# Side-chain replacements in a minibinder against PtsN

The target was the PTS IIA-like nitrogen-regulatory protein PtsN from Sediminispirochaeta.

Target sequence: MVTLCRLIGKNGICQLSKTNKSQAILELISHARQFANKPWADDFYCEVMRKELLQSTGLGKGIAVAHGTCQGIDQVYVALGISQEGIEYDAIDSQPVHLLFLVANPPETQLEYLSALSTLVRLLRNDSFREKIMHCVTAEQVYLLFKQRGCTIPIRT

Starting binder: DLRRVRRLVEEFVEVFDRPPEELEEALDEYFDEHEEAIERVARRDPDYPRPLVRLYQFQTAAYLYFLIRDHPEAAEPLKRILREIAREILRDL

Co-folded model of the target and the binder:
């Protein structure tokens, strides 16, 4: 079992400046330290974008949770990009995305991915929690918000 | 045992038919109180981890429904998906 805040980590939380969907996803991959310079990063980006063309992962209420499964990914990784301006994401409610989550997972970890997704959606449905994230100035403040929730995910690393 | 897991999933279906303001709290209570028991039973199932995969799919769909329920065109398909997942869980048990 691993806490959600540890999966994200302080170095997985980034402010985003790009407002185009594909550019924002690439910006987050490039700046989240758990994703940046990984040998699977390009494959992960391609897999995420292939899925986004089939159906947007913009869930509404300013949230997107995109994911990719690729050979070479060695464990579950989670990144959070925060966009004050909003990303043109084609979300289900036609609103910009302000909280972009990326989940990268190995092929054999469907249970772990689904648990992470379920936990994220459960936390993010709360309007107050989303607003608190948006008002944070630093990645440390955001990390502490997730730490205070103490949610765990069945990840075997 | 399978009868216990079946009963818990049947509670999910009943909870889903309650007024919306009660349903979200009931789902939170359900997952907080029963998840470990369901996981223990699911680990014994010869189809493991499929019963847990279905449980997490149901949980995700339910929370997504509560997130977007003010958009009926998007929310109503999720209700149908939730019912289908619940039926599959009950049938497999």
């Amino acid at each position: 079992m691993v806490t959600l805040c540890r999966l994200i980590g302080k170095n997985g939380i980034c402010q985003l400046s790009k407002t185009n969907k594909s550019q924002a996803i690439l910006e987050l991959i490039s700046h989240a330290r758990q994703f940046a310079n990984k040998p699977w990063a390009d494959d992960f980006y391609c897999e995420v974008m292939r899925k986004e063309l089939l159906q947007s992962t913009g869930l509404g209420k300013g949230i997107a949770v995109a994911h990719g499964t690729c050979q070479g990914i060695d464990q579950v990784y989670v990144a959070l990009g925060i966009s004050q301006e909003g990303i043109e994401y084609d979300a289900i409610d036609s609103q910009p995305v302000h909280l972009l989550f990326l989940v990268a997972n190995p092929p054999e970890t469907q249970l772990e991915y689904l648990s992470a997704l379920s936990t994220l959606v459960r936390l993010l449905r709360n309007d107050s929690f989303r607003e608190k994230i948006m008002h944070c100035v630093t990645a440390e403040q955001v990390y502490l918000l997730f730490k205070q929730r103490g949610c765990t995910i069945p990840i075997r690393t | 045992d399978l009868r216990r897991v079946r009963r818990l999933v049947e509670e999910f279906v009943e909870v889903f038919d309650r007024p919306p303001e009660e349903l979200e709290e009931a789902l939170d209570e359900y997952f907080d109180e029963h998840e470990e028991a369901i996981e223990r039973v699911a680990r014994r199932d010869p189809d493991y981890p499929r019963p847990l995969v279905r449980l997490y799919q149901f949980q995700t769909a339910a929370y997504l429904y509560f997130l977007i329920r003010d958009h009926p065109e998007a929310a109503e398909p999720l209700k149908r998906i939730l019912r289908e997942i619940a039926r599959e869980i009950l049938r497999d048990l």

Every structure and binding outcome here came from computation rather than measurement.

## Glutamate 73 to arginine

Predicted affinity went down when binder glutamate 73 was changed to arginine. Glu73, in helix 4, had no steady contact with the target, and the mutant could not be placed confidently, so contacts did not explain the loss.

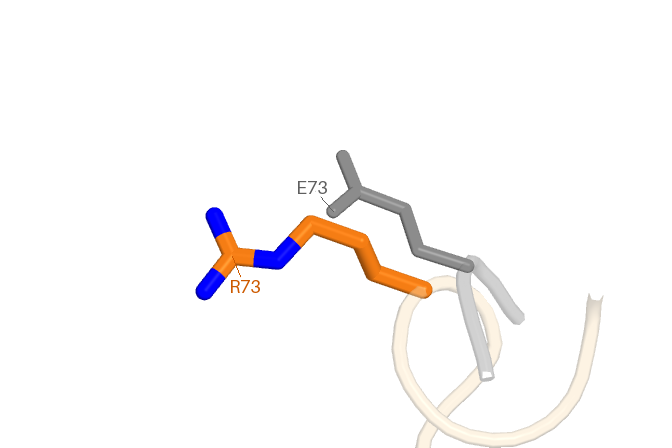
Glutamate 73 to arginine, with the old side chain gray, the new one orange, and no target residue (otherwise blue) near enough to draw. Here and below, any dashes link polar atoms that lie close in one sampled model; a bond that most other predictions lack is treated as absent in the text.

## Tyrosine 56 to tryptophan, leucine 64 to isoleucine

After tyrosine 56 to tryptophan and leucine 64 to isoleucine, the binder was predicted to hold the target more loosely than the best design so far. In helix 3, Tyr56 had rested against target Leu111, Leu114 and Ser115, and Leu64 against target Leu59 and Val121. No reliable pose emerged. The larger ring may have fitted poorly, but neither replacement was tested alone.

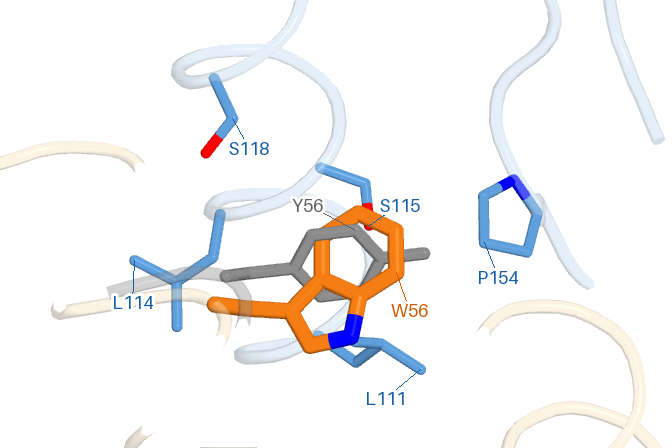
Tyrosine 56 to tryptophan, beside target Leu111, Leu114 and Ser115.

## Histidine 34 to leucine, glutamate 35 to serine, isoleucine 68 and histidine 71 to asparagine

This mutant combined histidine 34 to leucine, glutamate 35 to serine, isoleucine 68 to asparagine and histidine 71 to asparagine. It was the stronger predicted binder and became the best design so far.

Position 68 traded packing against target Ile92 for a hydrogen bond to the backbone of target Leu59. Loop residue 71 kept only a faint contact with target Asp93. In helix 2, Ser35 grazed target Arg122, position 34 stayed out of contact, and Glu24 lost its packing and salt bridge with target Arg125. No single replacement could be credited.

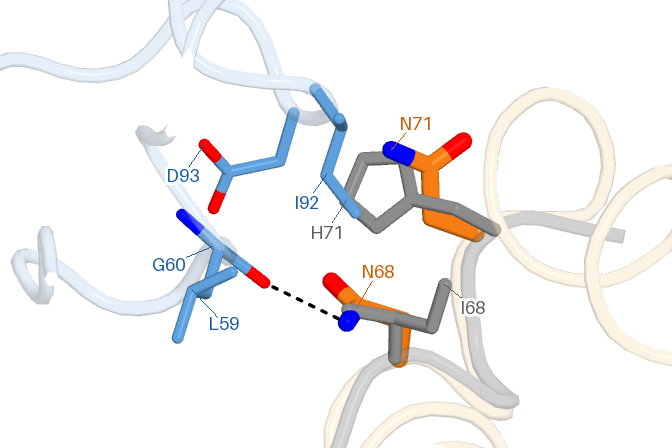
Isoleucine 68 and histidine 71 to asparagine, near target Leu59, Ile92 and Asp93.

## Leucine 67 to valine

Relative to the best design so far, leucine 67 to valine greatly weakened the predicted association. Leu67, in helix 3, had lain against target Lys61 and Arg125, whose long stems offer nonpolar surface. The mutant's placement was uncertain, but valine was plausibly too short to reach them.

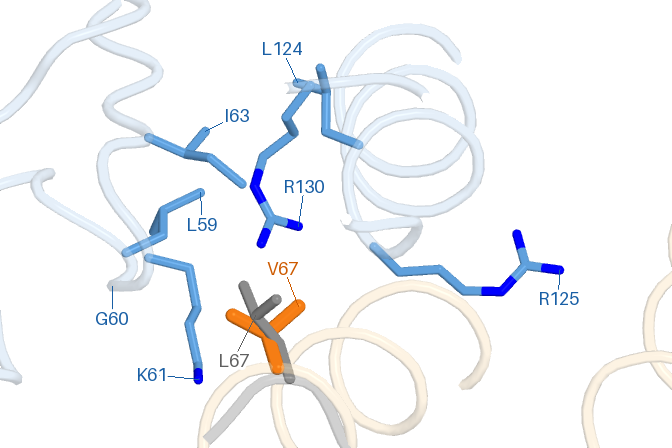
Leucine 67 to valine, near target Lys61 and Arg125.

## Leucine 52 to valine

The leucine 52 to valine mutant, set against the best design so far, was a much weaker predicted binder. Leu52, in helix 3, had packed against target Leu111. Shortening it left no trustworthy pose, suggesting that this hydrophobic contact needed a close fit.

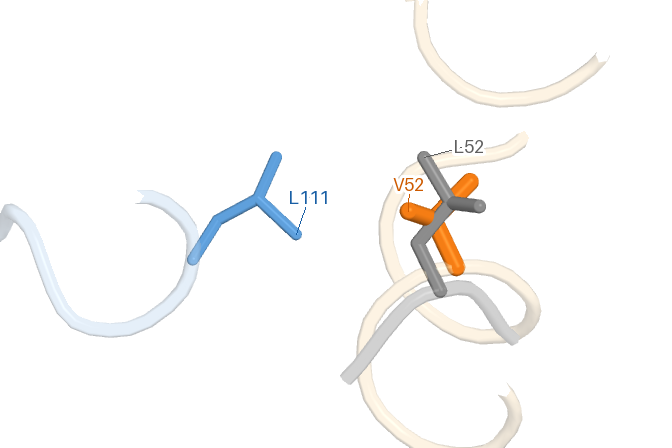
Leucine 52 to valine, beside target Leu111.

## Aspartate 47 to tyrosine

Predicted affinity for the aspartate 47 to tyrosine mutant stayed about the same, and it was not kept. This loop aspartate had only brushed target Arg156, and tyrosine found no steady partner, so little seemed to depend on the position.

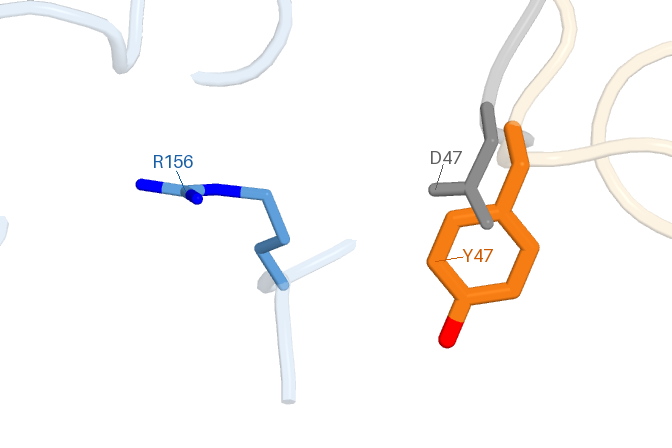
Aspartate 47 to tyrosine, near target Arg156.

## Phenylalanine 31 to lysine, phenylalanine 66 to leucine

With phenylalanine 31 to lysine and phenylalanine 66 to leucine, the modelled hold was looser than that of the best design so far. Position 31, in helix 2, lost a light contact with target Arg125, while position 66, in helix 3, went from packing against that arginine to skimming it. Binder Glu24 regained its salt bridge there, but losing two rings and adding a positive charge near an arginine may have cost more.

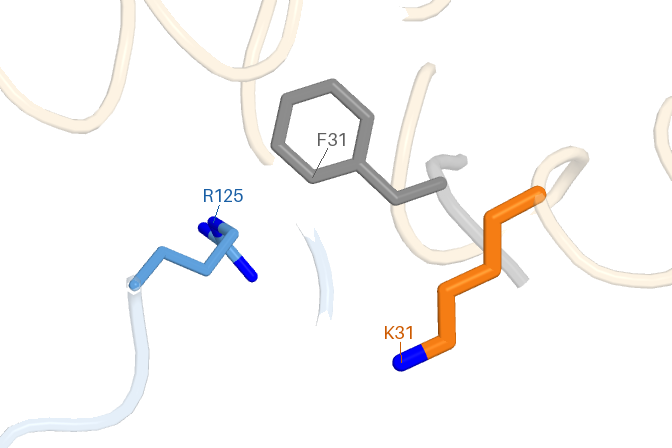
Phenylalanine 31 to lysine, near target Arg125.

## Leucine 67 to methionine

The leucine 67 to methionine mutant, built from the best design so far, was the stronger predicted binder and took its place. Met67 kept the contacts with target Lys61 and Arg125 and added target Ile63. Together with the valine result, this suggested that the site rewarded a long, flexible hydrophobic side chain.

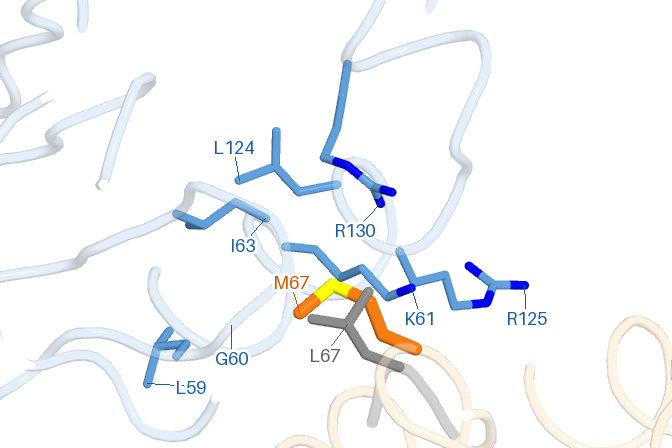
Leucine 67 to methionine, among target Lys61, Ile63 and Arg125.

## Leucine 64 to isoleucine, phenylalanine 66 to leucine

Leucine 64 to isoleucine with phenylalanine 66 to leucine left the predicted association essentially unaltered, and the pair was not adopted. Ile64 kept target Leu59 but lost Val121, and Leu66 lost target Arg125. Binder Asn68 gained packing with target Ile92, while binder Asp70 lost its salt bridge to target Lys61. This tolerance hinted that Trp56 and Lys31 had driven the earlier paired losses, although the backgrounds differed.

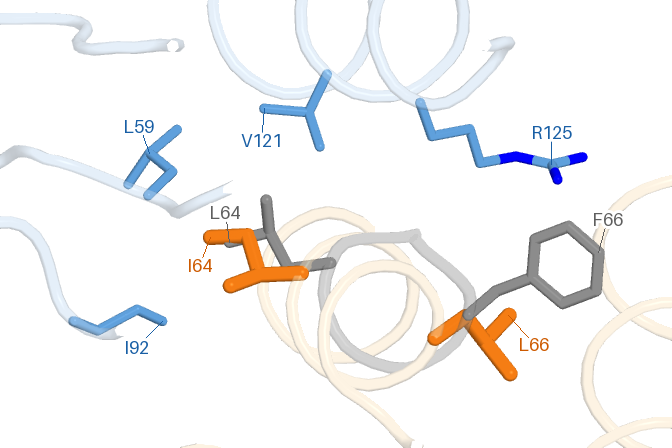
Leucine 64 to isoleucine and phenylalanine 66 to leucine, near target Leu59, Val121 and Arg125.

## Asparagine 68 to glutamine

The asparagine 68 to glutamine mutant was predicted to be roughly equivalent to the best design so far, which stayed in place. The longer amide kept the hydrogen bond to the target's Leu59 backbone and reached its Ile92. Binder Ala74 lost contact with that isoleucine, perhaps cancelling any benefit.

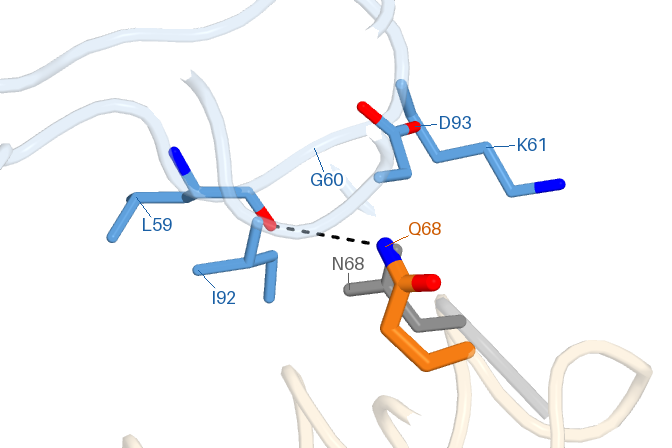
Asparagine 68 to glutamine, near target Leu59 and Ile92.

## Glutamine 59 to tyrosine

Predicted affinity fell with glutamine 59 to tyrosine. The glutamine, in helix 3, had hydrogen-bonded to target Ser118, whereas the bulkier, stiffer tyrosine made no lasting contact. New salt bridges from binder Glu24 and Asp28 to target Arg125 and Arg122, respectively, apparently did not compensate.

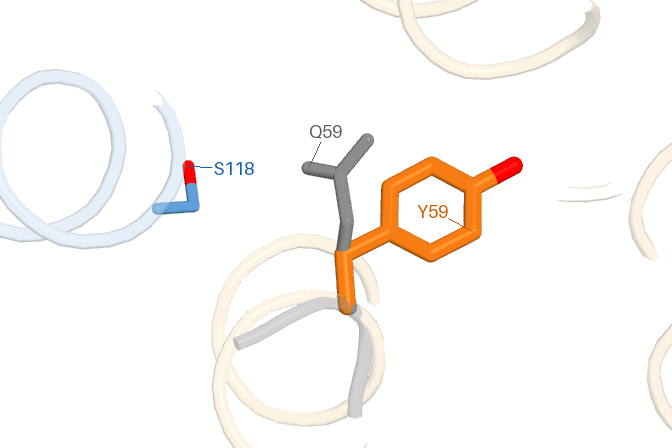
Glutamine 59 to tyrosine, beside target Ser118.

## Tyrosine 63 to asparagine, asparagine 68 to aspartate

After tyrosine 63 to asparagine and asparagine 68 to aspartate, the binder was expected to hold the target more tightly, and this mutant became the best design so far. Asn63, in helix 3, gave up target Ser118 but still packed against Val121, Arg122 and Arg125, adding a hydrogen bond to the last. Binder Ser35 also settled against target Arg122.

Asp68 lost the backbone hydrogen bond and sat near the like charge of target Asp93. Asn63 therefore looked the likelier source of the gain, though it was never isolated.

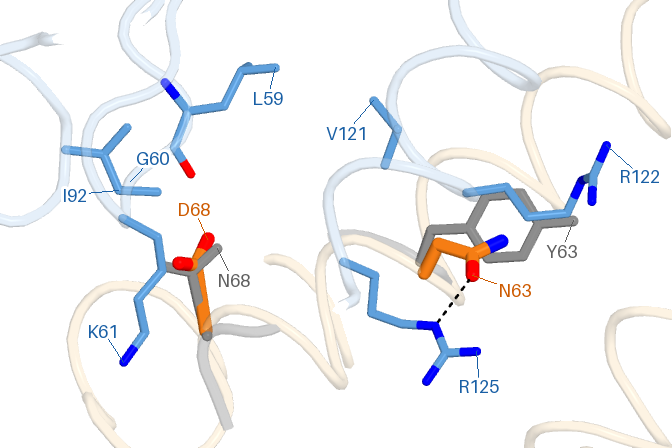
Tyrosine 63 to asparagine and asparagine 68 to aspartate, near target Leu59, Val121, Arg122 and Arg125.

## Tyrosine 56 to leucine, methionine 67 to isoleucine, aspartate 68 to serine, aspartate 70 to glutamate

This mutant carried tyrosine 56 to leucine, methionine 67 to isoleucine, aspartate 68 to serine and aspartate 70 to glutamate. It was by far the weaker predicted binder.

Leu56 lost target Leu111, Ile67 lost target Lys61 and Ile63, and loop residue 70 lost its salt bridge to target Lys61. Ser68 removed the like-charge pairing but made only glancing contacts, and binder Gln57 gained target Leu114. Thinner packing probably mattered, but the blame could not be divided.

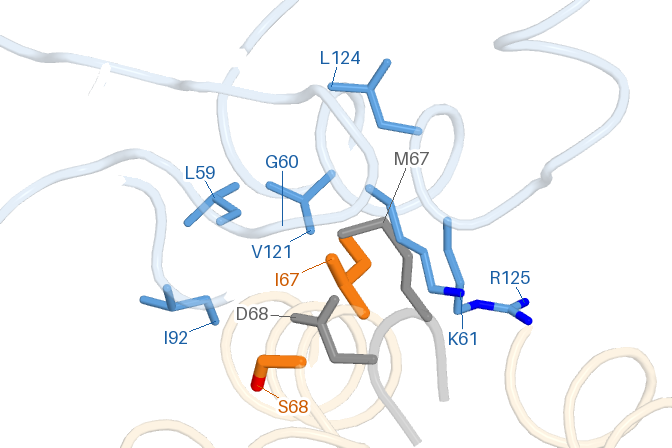
Methionine 67 to isoleucine and aspartate 68 to serine, near target Leu59, Lys61, Ile92 and Arg125.

## Glutamate 73 to arginine in a later background

This time, glutamate 73 to arginine did not appreciably alter the predicted association, and it was not retained. Where glutamate had no partner, arginine grazed target Ser94, and binder Asp32 gained a salt bridge to target Arg122. The contrast with its earlier loss suggested that a replacement's effect depended on the surrounding design.

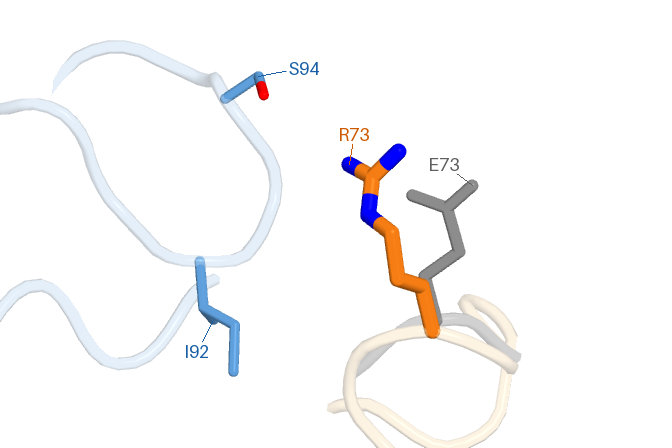
Glutamate 73 to arginine, near target Ile92 and Ser94.

## Leucine 52 to phenylalanine

The leucine 52 to phenylalanine mutant was a far weaker predicted binder than the best design so far. Despite its size, the ring hardly met target Leu111, and contacts shifted around target Arg122 and Arg125. Since valine had also fared badly, leucine's shape seemed to matter more than hydrophobicity alone.

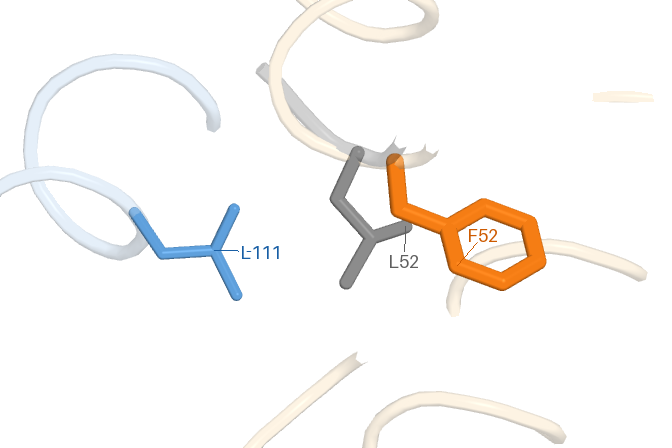
Leucine 52 to phenylalanine, beside target Leu111.

## Leucine 52 to glycine, leucine 64 to tyrosine

Predicted affinity dropped sharply with leucine 52 to glycine and leucine 64 to tyrosine, and no dependable pose was found. Glycine removed the side chain that had met target Leu111 and may have loosened the helix. Tyrosine may have crowded target Leu59 and Val121. Either could have been responsible.

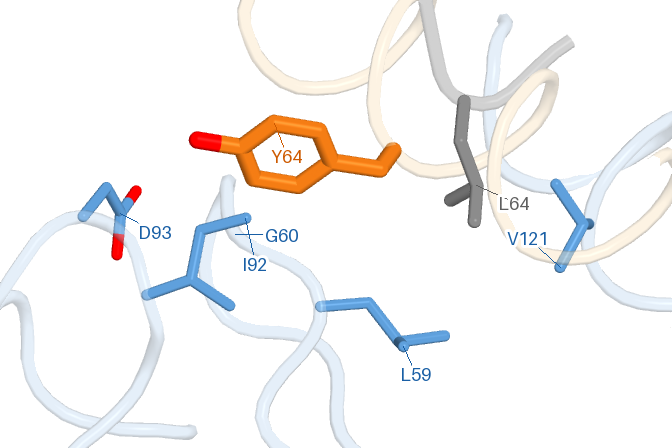
Leucine 64 to tyrosine, with the mutant laid onto the earlier pose near target Leu59, Ile92 and Val121.

## Aspartate 28 to threonine

After aspartate 28 to threonine, the modelled hold was looser than that of the best design so far. Asp28, in helix 2, had formed a salt bridge with target Arg125, and neutral threonine made no steady contact. Binder Phe66 gained packing on that arginine and Met67 lost target Ile63, but the missing charge pair was the simplest explanation.

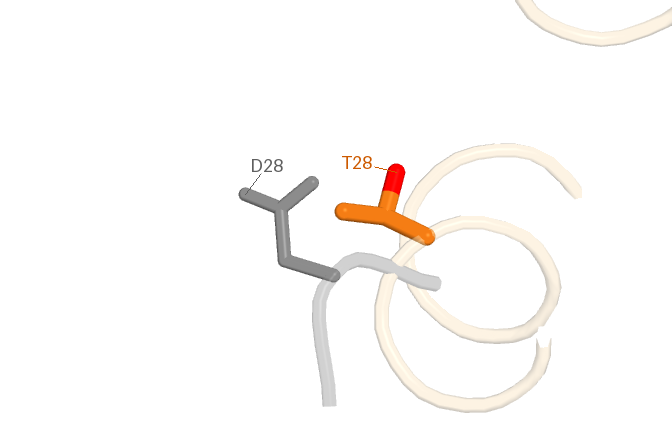
Aspartate 28 to threonine, with the old binder laid onto the new pose and no target residue close enough to draw.

## Aspartate 32 to valine

The aspartate 32 to valine mutant was the stronger predicted binder and replaced the best design so far. Asp32, in helix 2, had only brushed target Arg122, and valine made no steady contact, so the benefit was probably indirect. Binder Glu24 gained packing and a salt bridge with target Arg125, plus a hydrogen bond to target Asn126, while binder Phe31, Ser35 and Met67 each lost a contact.

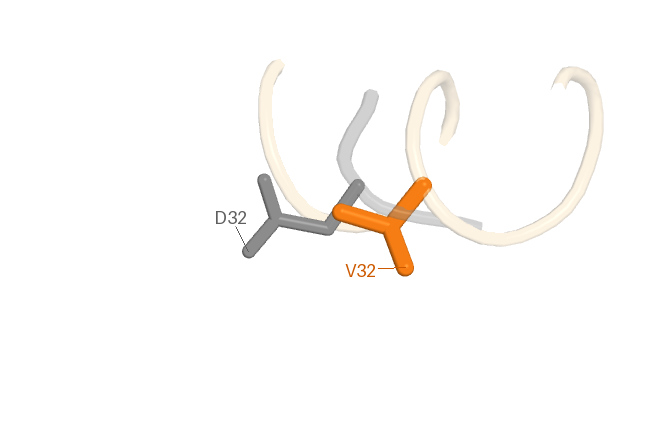
Aspartate 32 to valine, with the old binder laid onto the new pose and no target residue within drawing range.

## The final design and what the target favored

The Val32 mutant was the best overall, with a confidently modelled interface and far stronger predicted binding than the start. It also carried Leu34, Ser35, Asn63, Met67, Asp68 and Asn71.

Final binder: DLRRVRRLVEEFVEVFDRPPEELEEALDEYFVELSEAIERVARRDPDYPRPLVRLYQFQTAANLYFMDRDNPEAAEPLKRILREIAREILRDL

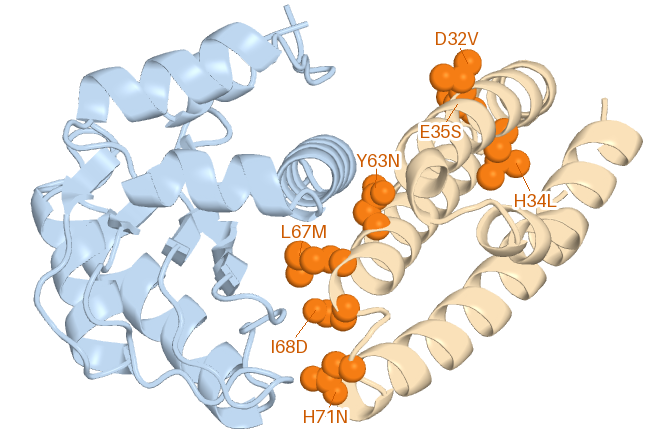
The final complex, with the target pale blue, the binder pale orange and side chains differing from the start as orange spheres.

The predictions favored close-fitting hydrophobic contacts along binder helix 3: leucine at 52 against target Leu111, tyrosine at 56 across target Leu111, Leu114 and Ser115, and an aliphatic residue at 64 against target Leu59. At 67 they favored long, flexible methionine, which ended up against target Leu59, Lys61, Arg125 and Arg130.

Around target Arg125, they favored acidic partners at binder 24 and 28, with Asn63 supplying a hydrogen bond in the best design. Binder positions 47, 66 and 68 appeared more tolerant.

The predictions argued against resizing binder Leu52, placing short branched residues at 67, removing the charge at 28, or exchanging Gln59 for tyrosine. Replacing Tyr56 or putting lysine at 31 also looked unfavorable, though these were seen only alongside other replacements.